Fitting a nanobody to a bacterial dehydratase

How does a binder grip a surface where acidic side chains sit beside leucines and a proline-rich loop? It must cover the greasy patches without leaving the charges cut off from hydrogen-bond partners. That is the problem posed by this site on a putative bacterial pterin-4-alpha-carbinolamine dehydratase.

Target sequence: MSTTAEQLSQKKCAPCEGGVPPLSAQEARDLVAQVEGWVISDDGKRIRREWTAKHFKAAMEFLNRVAELAEEDGHHPDLHLSGYRHVTIELTTHAIGGLSENDFILAAKINRLPIAIRG

Starting nanobody: ELQLVESGGGLVQAGGSLTVSCAASGFTFSTYTMGWSRQAPGKERELVAYILRGGITFYEDTVKGRFTISRDNAKNTLYLQMNSLKPEDTAMYYCARLDTSTNEFAYWGQGTQVTVSG

Computed backbone of the complex, before any changes:
């Protein structure tokens, strides 16, 4: 039997149509515990994780890997690069105005991507 | 009218297997997190497994590896496959739906009795 964290990383994001409710606060809390480094926003509608890459090129390489993953799964995060190497990734499901399982599926997959950090 | 109807319970010997089912009606089954709870004689009801609308599952430690929760959204049915049953699993098993306004599981059925002998 696979752990919940393994289930997340193995699933593919599914289309999420408007008109269905977002995940509840309890569901989001249970899921965010499965994805290391991600935190739920104050309004409960987003999850976010931050990285400090080794340098600009490393940040860009990581963000391009995230982009490839997002295209494969059909679910697209907000990507932020600031201070030339500070990466913030935010996830939400706009069609429902909150969090869906897709946000946590992609978070789990992003956590498995390599990133070069300061030596 | 909202209904949850549990079935499939019975008497089984220790080490055996049993699947219980819950037929749901009166609400949009596919949009709710669903769960199984159990209540042994003299004990409080305890949630043993739950499954999100998209199929992600969570289990209590005492049943992890032995029980499998699943759902068929097209048939509005929730399942609990129980393997390697122990006398301690003897309980009334209840289907539950997560109420998003209270963040608590709610119950509408009479339950189905599982009795593990030996």
């Amino acid at each position: 039997m696979s752990t919940t964290a393994e289930q997340l990383s193995q699933k593919k994001c599914a289309p999420c149509e408007g008109g269905v409710p977002p995940l509840s606060a309890q569901e989001a809390r249970d899921l965010v515990a499965q994805v290391e480094g991600w935190v739920i926003s104050d309004d409960g509608k987003r999850i976010r994780r931050e990285w400090t890459a080794k340098h600009f090129k490393a940040a860009m390489e990581f963000l391009n890997r995230v982009a490839e993953l997002a295209e494969e799964d059909g679910h697209h995060p907000d990507l932020h690069l600031s201070g030339y190497r500070h990466v913030t990734i935010e996830l939400t499901t706009h069609a429902i105005g909150g969090l869906s399982e897709n946000d946590f599926i992609l978070a789990a997959k992003i956590n498995r991507l390599p990133i070069a950090i300061r030596g | 009218e909202l209904q949850l109807v549990e079935s499939g319970g019975g008497l089984v010997q220790a080490g055996g297997s049993l699947t219980v089912s819950c037929a749901a009606s009166g609400f949009t089954f596919s949009t709710y997190t669903m769960g199984w709870s159990r209540q042994a004689p003299g004990k409080e009801r305890e949630l043993v497994a739950y499954i999100l609308r998209g199929g992600i599952t969570f289990y209590e430690d005492t049943v992890k590896g032995r029980f499998t929760i699943s759902r068929d959204n097209a048939k509005n049915t929730l399942y609990l496959q129980m393997n390697s049953l122990k006398p301690e699993d003897t309980a009334m098993y209840y289907c539950a739906r997560l109420d998003t306004s209270t963040n608590e599981f709610a119950y509408w059925g009479q339950g189905t009795q599982v009795t593990v002998s030996g």

Every structure and binding outcome here is computed, and none is measured. Numbering runs sequentially along each chain, without an antibody scheme. Each round makes swaps in the template, the best binder so far. Because swaps come in pairs, an outcome belongs to the pair.

Q: Binder F29 in CDR1 has no lasting target contact, while G54 in CDR2 hydrogen-bonds through its backbone to target K11 and E101. Is predicted binding better after F29L+G54L, or not?

A: Not. It's worse, and the template stays. L54 keeps the backbone bonds and rests against target E101, but CDR3 loses its packing against target S24 and Q26. Replacing the normally buried F29 may shift the loops.

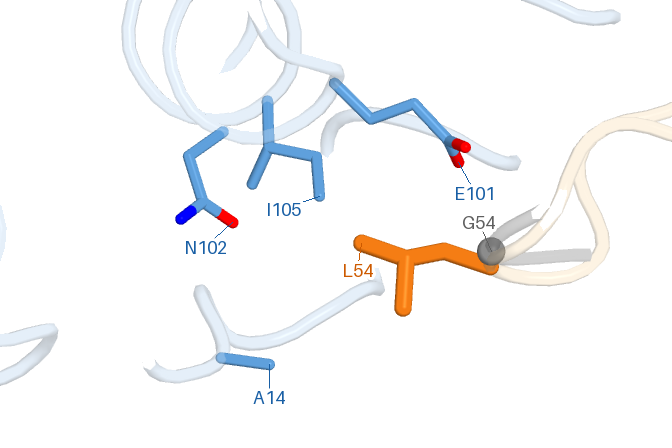
G54L is shown with the old residue in gray, the new in orange, and target A14, E101, N102 and I105 in blue. These views use one predicted model apiece and draw its polar contacts as dashes; a bond that most other predictions lack is treated as absent in the text.

Q: In CDR2, L52 lies against target L31 and E101, and G55 grazes target Q7 and E101. Give me a call on L52I+G55F: keep, cut, or indifferent?

A: Cut; predicted binding worsens sharply. No reliable complex emerges. Isoleucine's branching near the backbone may fit badly, or the turn may suffer from losing its glycine.

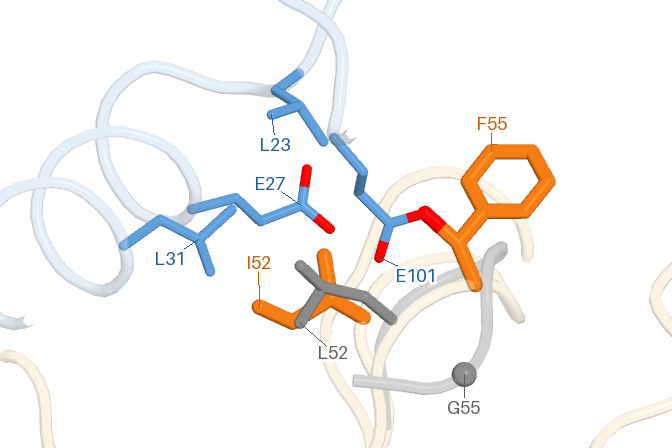
L52I+G55F appears with target L23, E27, L31 and E101.

Q: Y50 in CDR2 hydrogen-bonds to target D30, and the G54 backbone to target K11 and E101. Is predicted binding preserved in the Y50K+G54R variant?

A: Yes, essentially preserved, so the template stands. K50 forms a salt bridge with target D30. R54 keeps the backbone bonds, leans on target E101 and hydrogen-bonds to target N102. The cost of stripping water from these charges may offset the gains.

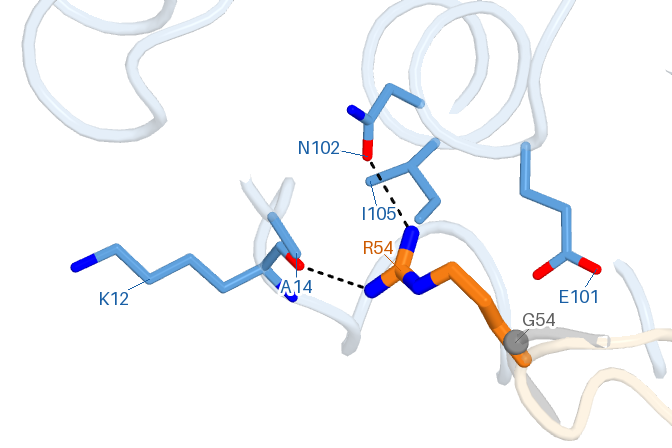
G54R appears with target K12, A14, E101, N102 and I105.

Q: T31 in CDR1 just brushes target V20, and G54 has its backbone bonds to target K11 and E101. Good or bad for predicted binding: T31S+G54T?

A: Very bad, and the pair is dropped. The binder cannot be placed with confidence. One possibility is that beta-branched threonine strains the turn at position 54.

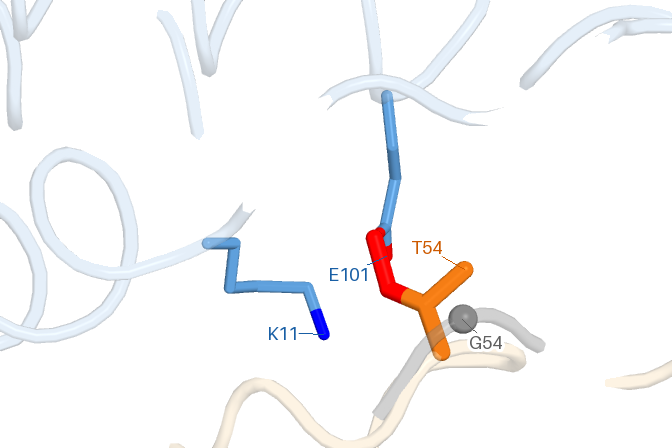
G54T is shown beside target K11 and E101.

Q: G54 bonds to target K11 and E101. T57, also in CDR2, hydrogen-bonds to target T4 and Q7 by its backbone and to Q7 by its hydroxyl. True or false: G54L+T57S would cost the binder some predicted binding.

A: False; it gains predicted binding and becomes the template. Those bonds survive, and L54 packs against target A14 and E101. Binder R53 meets target V20 and T100 meets target P21, although R53's bond to P21 and CDR3's packing on target S24 and Q26 lapse. Leucine plausibly adds useful nonpolar contact, but it also featured in the losing first round, so its partner swap matters.

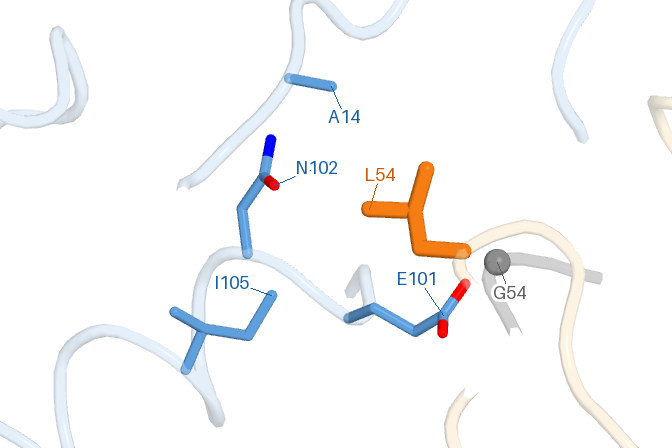
G54L appears with target A14, E101, N102 and I105.

Q: L54 covers target A14 and E101, while N103 in CDR3 skims target S24 and A25. Is predicted binding better after L54T+N103T, or not?

A: Not. It's far worse, with no dependable pose, and is discarded. Threonine at 54 again accompanies a collapse, which suggests a poor fit without proving it.

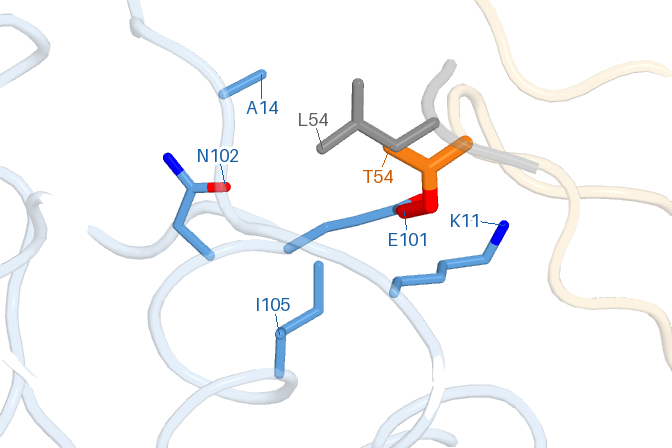
L54T is shown among target K11, A14, E101, N102 and I105.

Q: S57 hydrogen-bonds to target T4 and Q7, and N103 lightly touches target S24 and A25. Give me a call on S57L+N103Y: keep, cut, or indifferent?

A: Cut; predicted binding worsens greatly. Y103 settles against target S24, but L57 merely grazes target Q7, and binder F58 loses its packing on target Q34. Even the backbone bonds at 57 vanish, so leucine probably displaces this strand besides removing a hydroxyl.

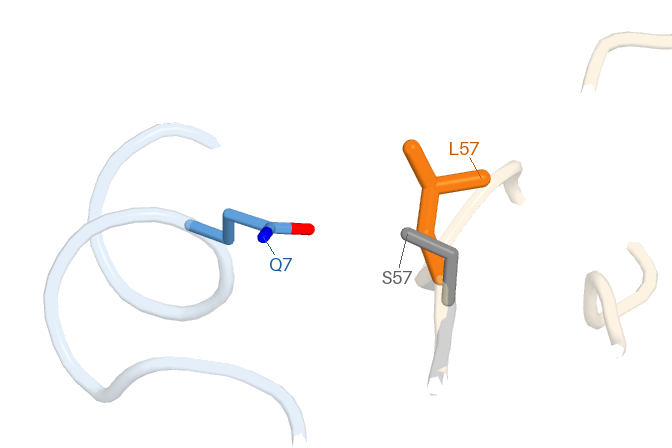
S57L is shown beside target Q7.

Q: L54 rests on target A14 and E101, and G55 makes faint contact with target Q7, K11 and E101. Is predicted binding preserved in the L54Q+G55Y variant?

A: No, it's reduced, and the template stays. Q54 gains a hydrogen bond to target N102 but gives up A14, while Y55 adds no firm contact. Packing on target V20 and P21 also fades. The new polar contact may not repay the lost nonpolar ones.

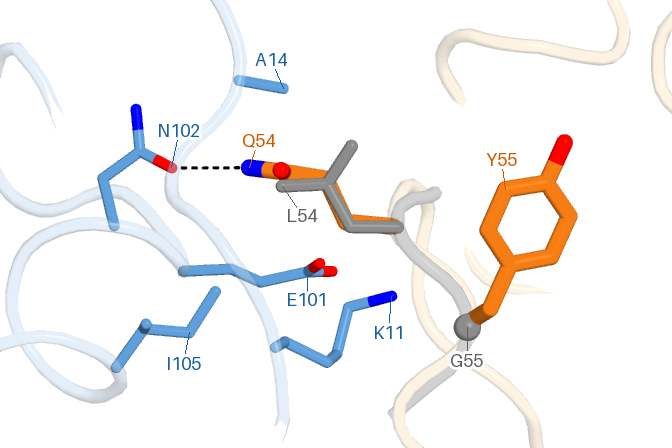
L54Q+G55Y appears with target K11, A14, E101, N102 and I105.

Q: L52 nestles against target L23, L31 and E101, and L54 against target A14 and E101. Good or bad for predicted binding: L52I+L54N?

A: Bad by a wide margin, so neither is kept. No credible complex is modelled. Isoleucine is as greasy as leucine, so its second failure hints that shape matters at 52, though polar N54 may contribute.

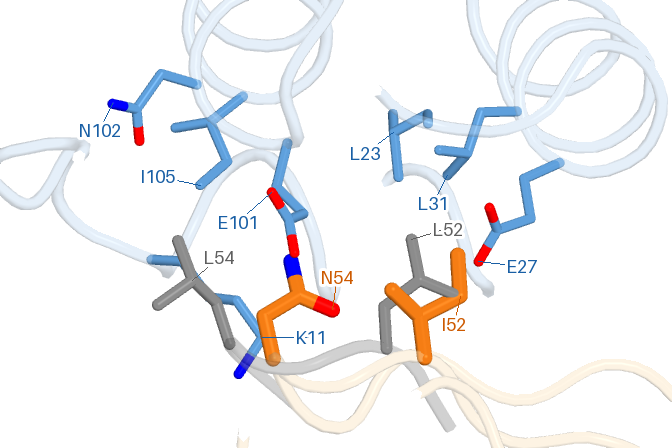
L52I+L54N is shown with target residues including L23, L31, E101 and N102.

Q: Y50 hydrogen-bonds to target D30, and T100 in CDR3 sits against target P21. True or false: Y50H+T100Y would cost the binder some predicted binding.

A: True, predicted binding falls, and the template holds. Y100 covers target P21 and S24, but H50 scarcely reaches target D30, and binder F58 slips off target Q34. Histidine is probably too short to make the link that tyrosine and lysine manage.

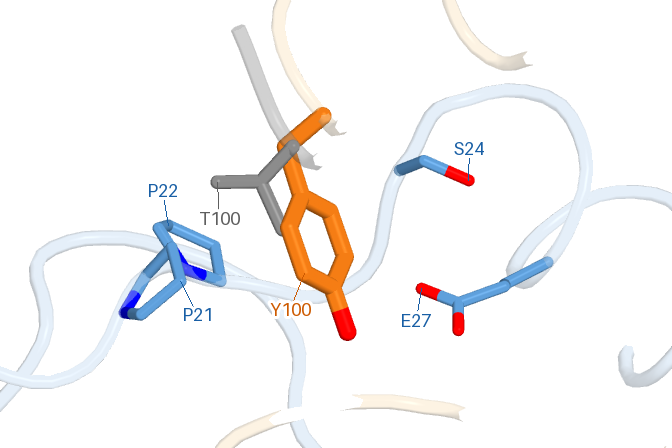
T100Y appears with target P21, P22, S24 and E27.

Q: T31 grazes target P21, while L52 contacts target L23, L31 and E101. Is predicted binding better after T31S+L52Y, or not?

A: Not. It's much worse and is set aside. With no trustworthy pose to inspect, a reasonable guess is that tyrosine overfills the space leucine occupies.

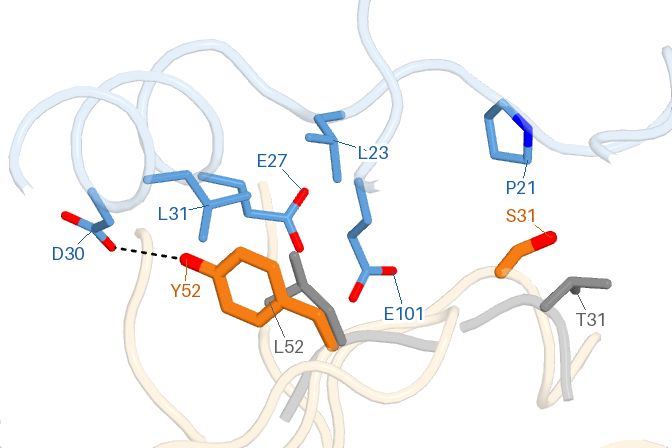
T31S+L52Y is shown with target P21, L23, E27, D30, L31 and E101.

Q: L52 touches target L23, L31 and E101. Its neighbor R53 lies on target V20 and bonds through its backbone to target E101. Give me a call on L52G+R53I: keep, cut, or indifferent?

A: Cut; predicted binding drops steeply, and the binder's placement becomes uncertain. Glycine likely leaves a hollow, while isoleucine removes a positive charge near an acidic surface.

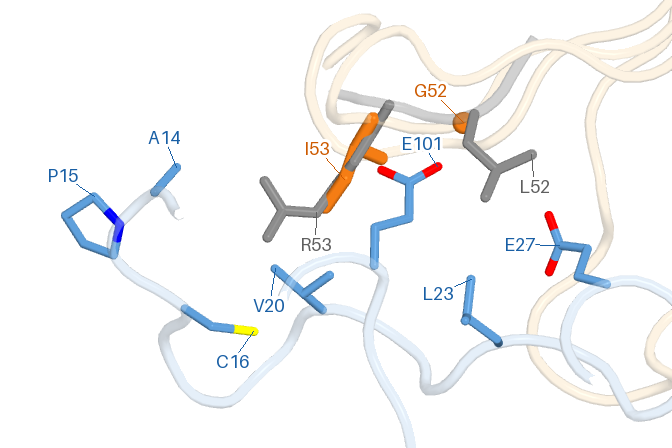
L52G+R53I appears with target residues including P15, V20, L23, E27 and E101.

Q: L52 packs against target L23, L31 and E101, and S57 bonds to target T4 and Q7. Is predicted binding preserved in the L52A+S57N variant?

A: No, it's greatly reduced, and the pair is rejected. No convincing pose remains. Alanine may be too small to reach the target's leucines, and asparagine may not fit where serine does.

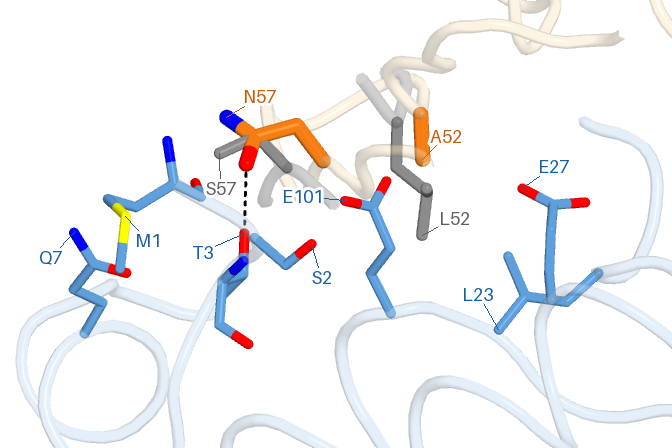
L52A+S57N is shown with target residues including Q7, L23, E27 and E101.

Q: T31 has only glancing contact with target P21, as does N103 with target S24 and A25. Good or bad for predicted binding: T31I+N103G?

A: Good, and this becomes the template. I31 packs along target G19, V20 and P21, while G103 just brushes target S24. A larger hydrophobic side chain plausibly suits that nonpolar loop, though the glycine may help too.

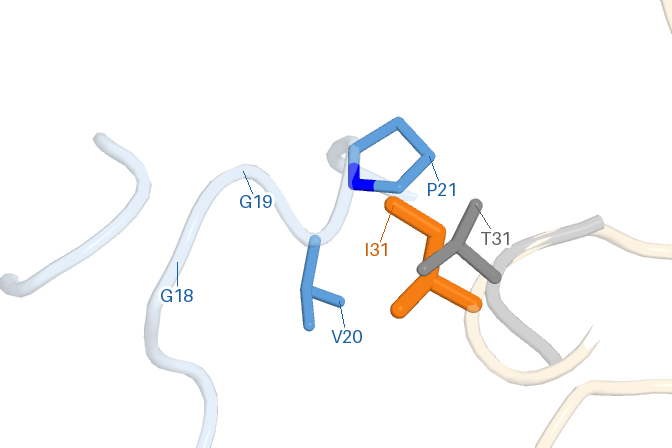
T31I appears beside target G18, G19, V20 and P21.

Q: Neither S101 nor F105, both in the binder's CDR3, touches the target consistently. True or false: S101V+F105P would cost the binder some predicted binding.

A: False; predicted binding improves, and both join the template. V101 only skims target S24 and A25, and P105 has no stable contact, so direct contacts explain little. Binder Y50 gains packing on target E27, and L52 on target L23 and E27, while I31 leaves target V20 and L98 leaves E27. A reshaped CDR3 may let CDR2 seat more snugly.

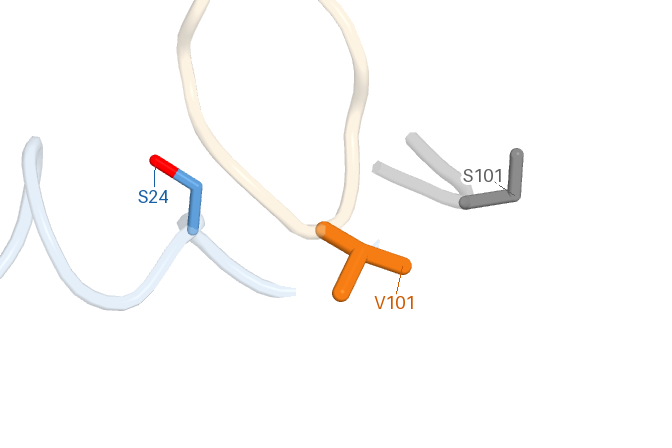
S101V is shown near target S24, with the old binder laid onto the new pose.

Q: Y50 rests on target E27 and hydrogen-bonds to target D30, while L98 in CDR3 now lacks a steady contact. Is predicted binding better after Y50L+L98I, or not?

A: Not. It's far worse, so the template stays. L50 meets target M1 instead, I98 hardly reaches target E27, and binder L52 loses target L23 and L31. Leucine's side chain cannot hydrogen-bond to D30, which may let CDR2 slide.

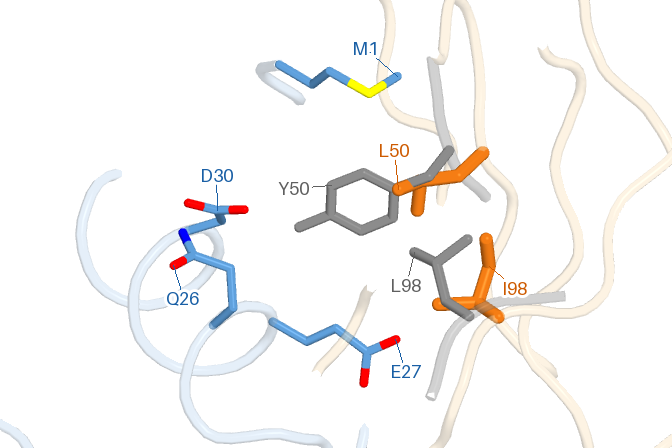
Y50L+L98I appears with target M1, Q26, E27 and D30.

The best design overall carries T31I+G54L+T57S+S101V+N103G+F105P. It is predicted to bind far better than the start, with a confidently modelled interface.

Final nanobody: ELQLVESGGGLVQAGGSLTVSCAASGFTFSIYTMGWSRQAPGKERELVAYILRLGISFYEDTVKGRFTISRDNAKNTLYLQMNSLKPEDTAMYYCARLDTVTGEPAYWGQGTQVTVSG

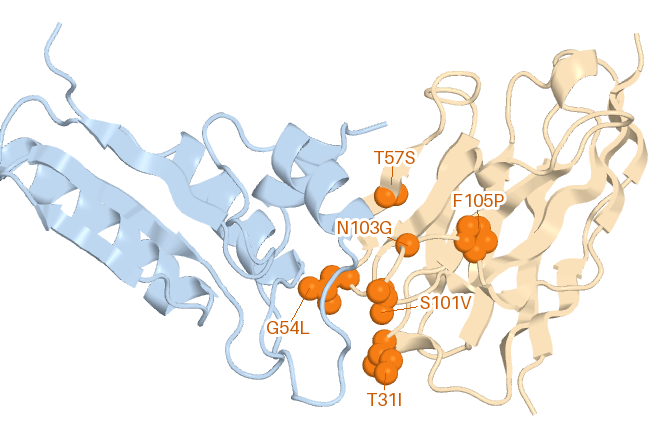
The whole final complex shows the target in pale blue and the binder in pale orange, with side chains changed from the start as orange spheres.

The predictions favor a binder whose CDR2 carries the interface. Position 52 suits leucine, set against target L23, E27, L31 and E101. Position 50 wants a long side chain able to bond to target D30, such as tyrosine or perhaps lysine. Position 57 suits a small hydroxyl residue that keeps the bonds to target T4 and Q7. Position 54 needs its backbone bonds to target K11 and E101, and has room for leucine against target A14. Binder R53, I56 and F58 complete this surface, supported by T33 on target E27.

Beyond CDR2, the predictions favor hydrophobic I31 near target P21 and V101, G103 and P105 in CDR3, each judged only as part of a pair. They argue against replacing L52, putting threonine at 54, enlarging 55 or 57, and giving up the link to target D30.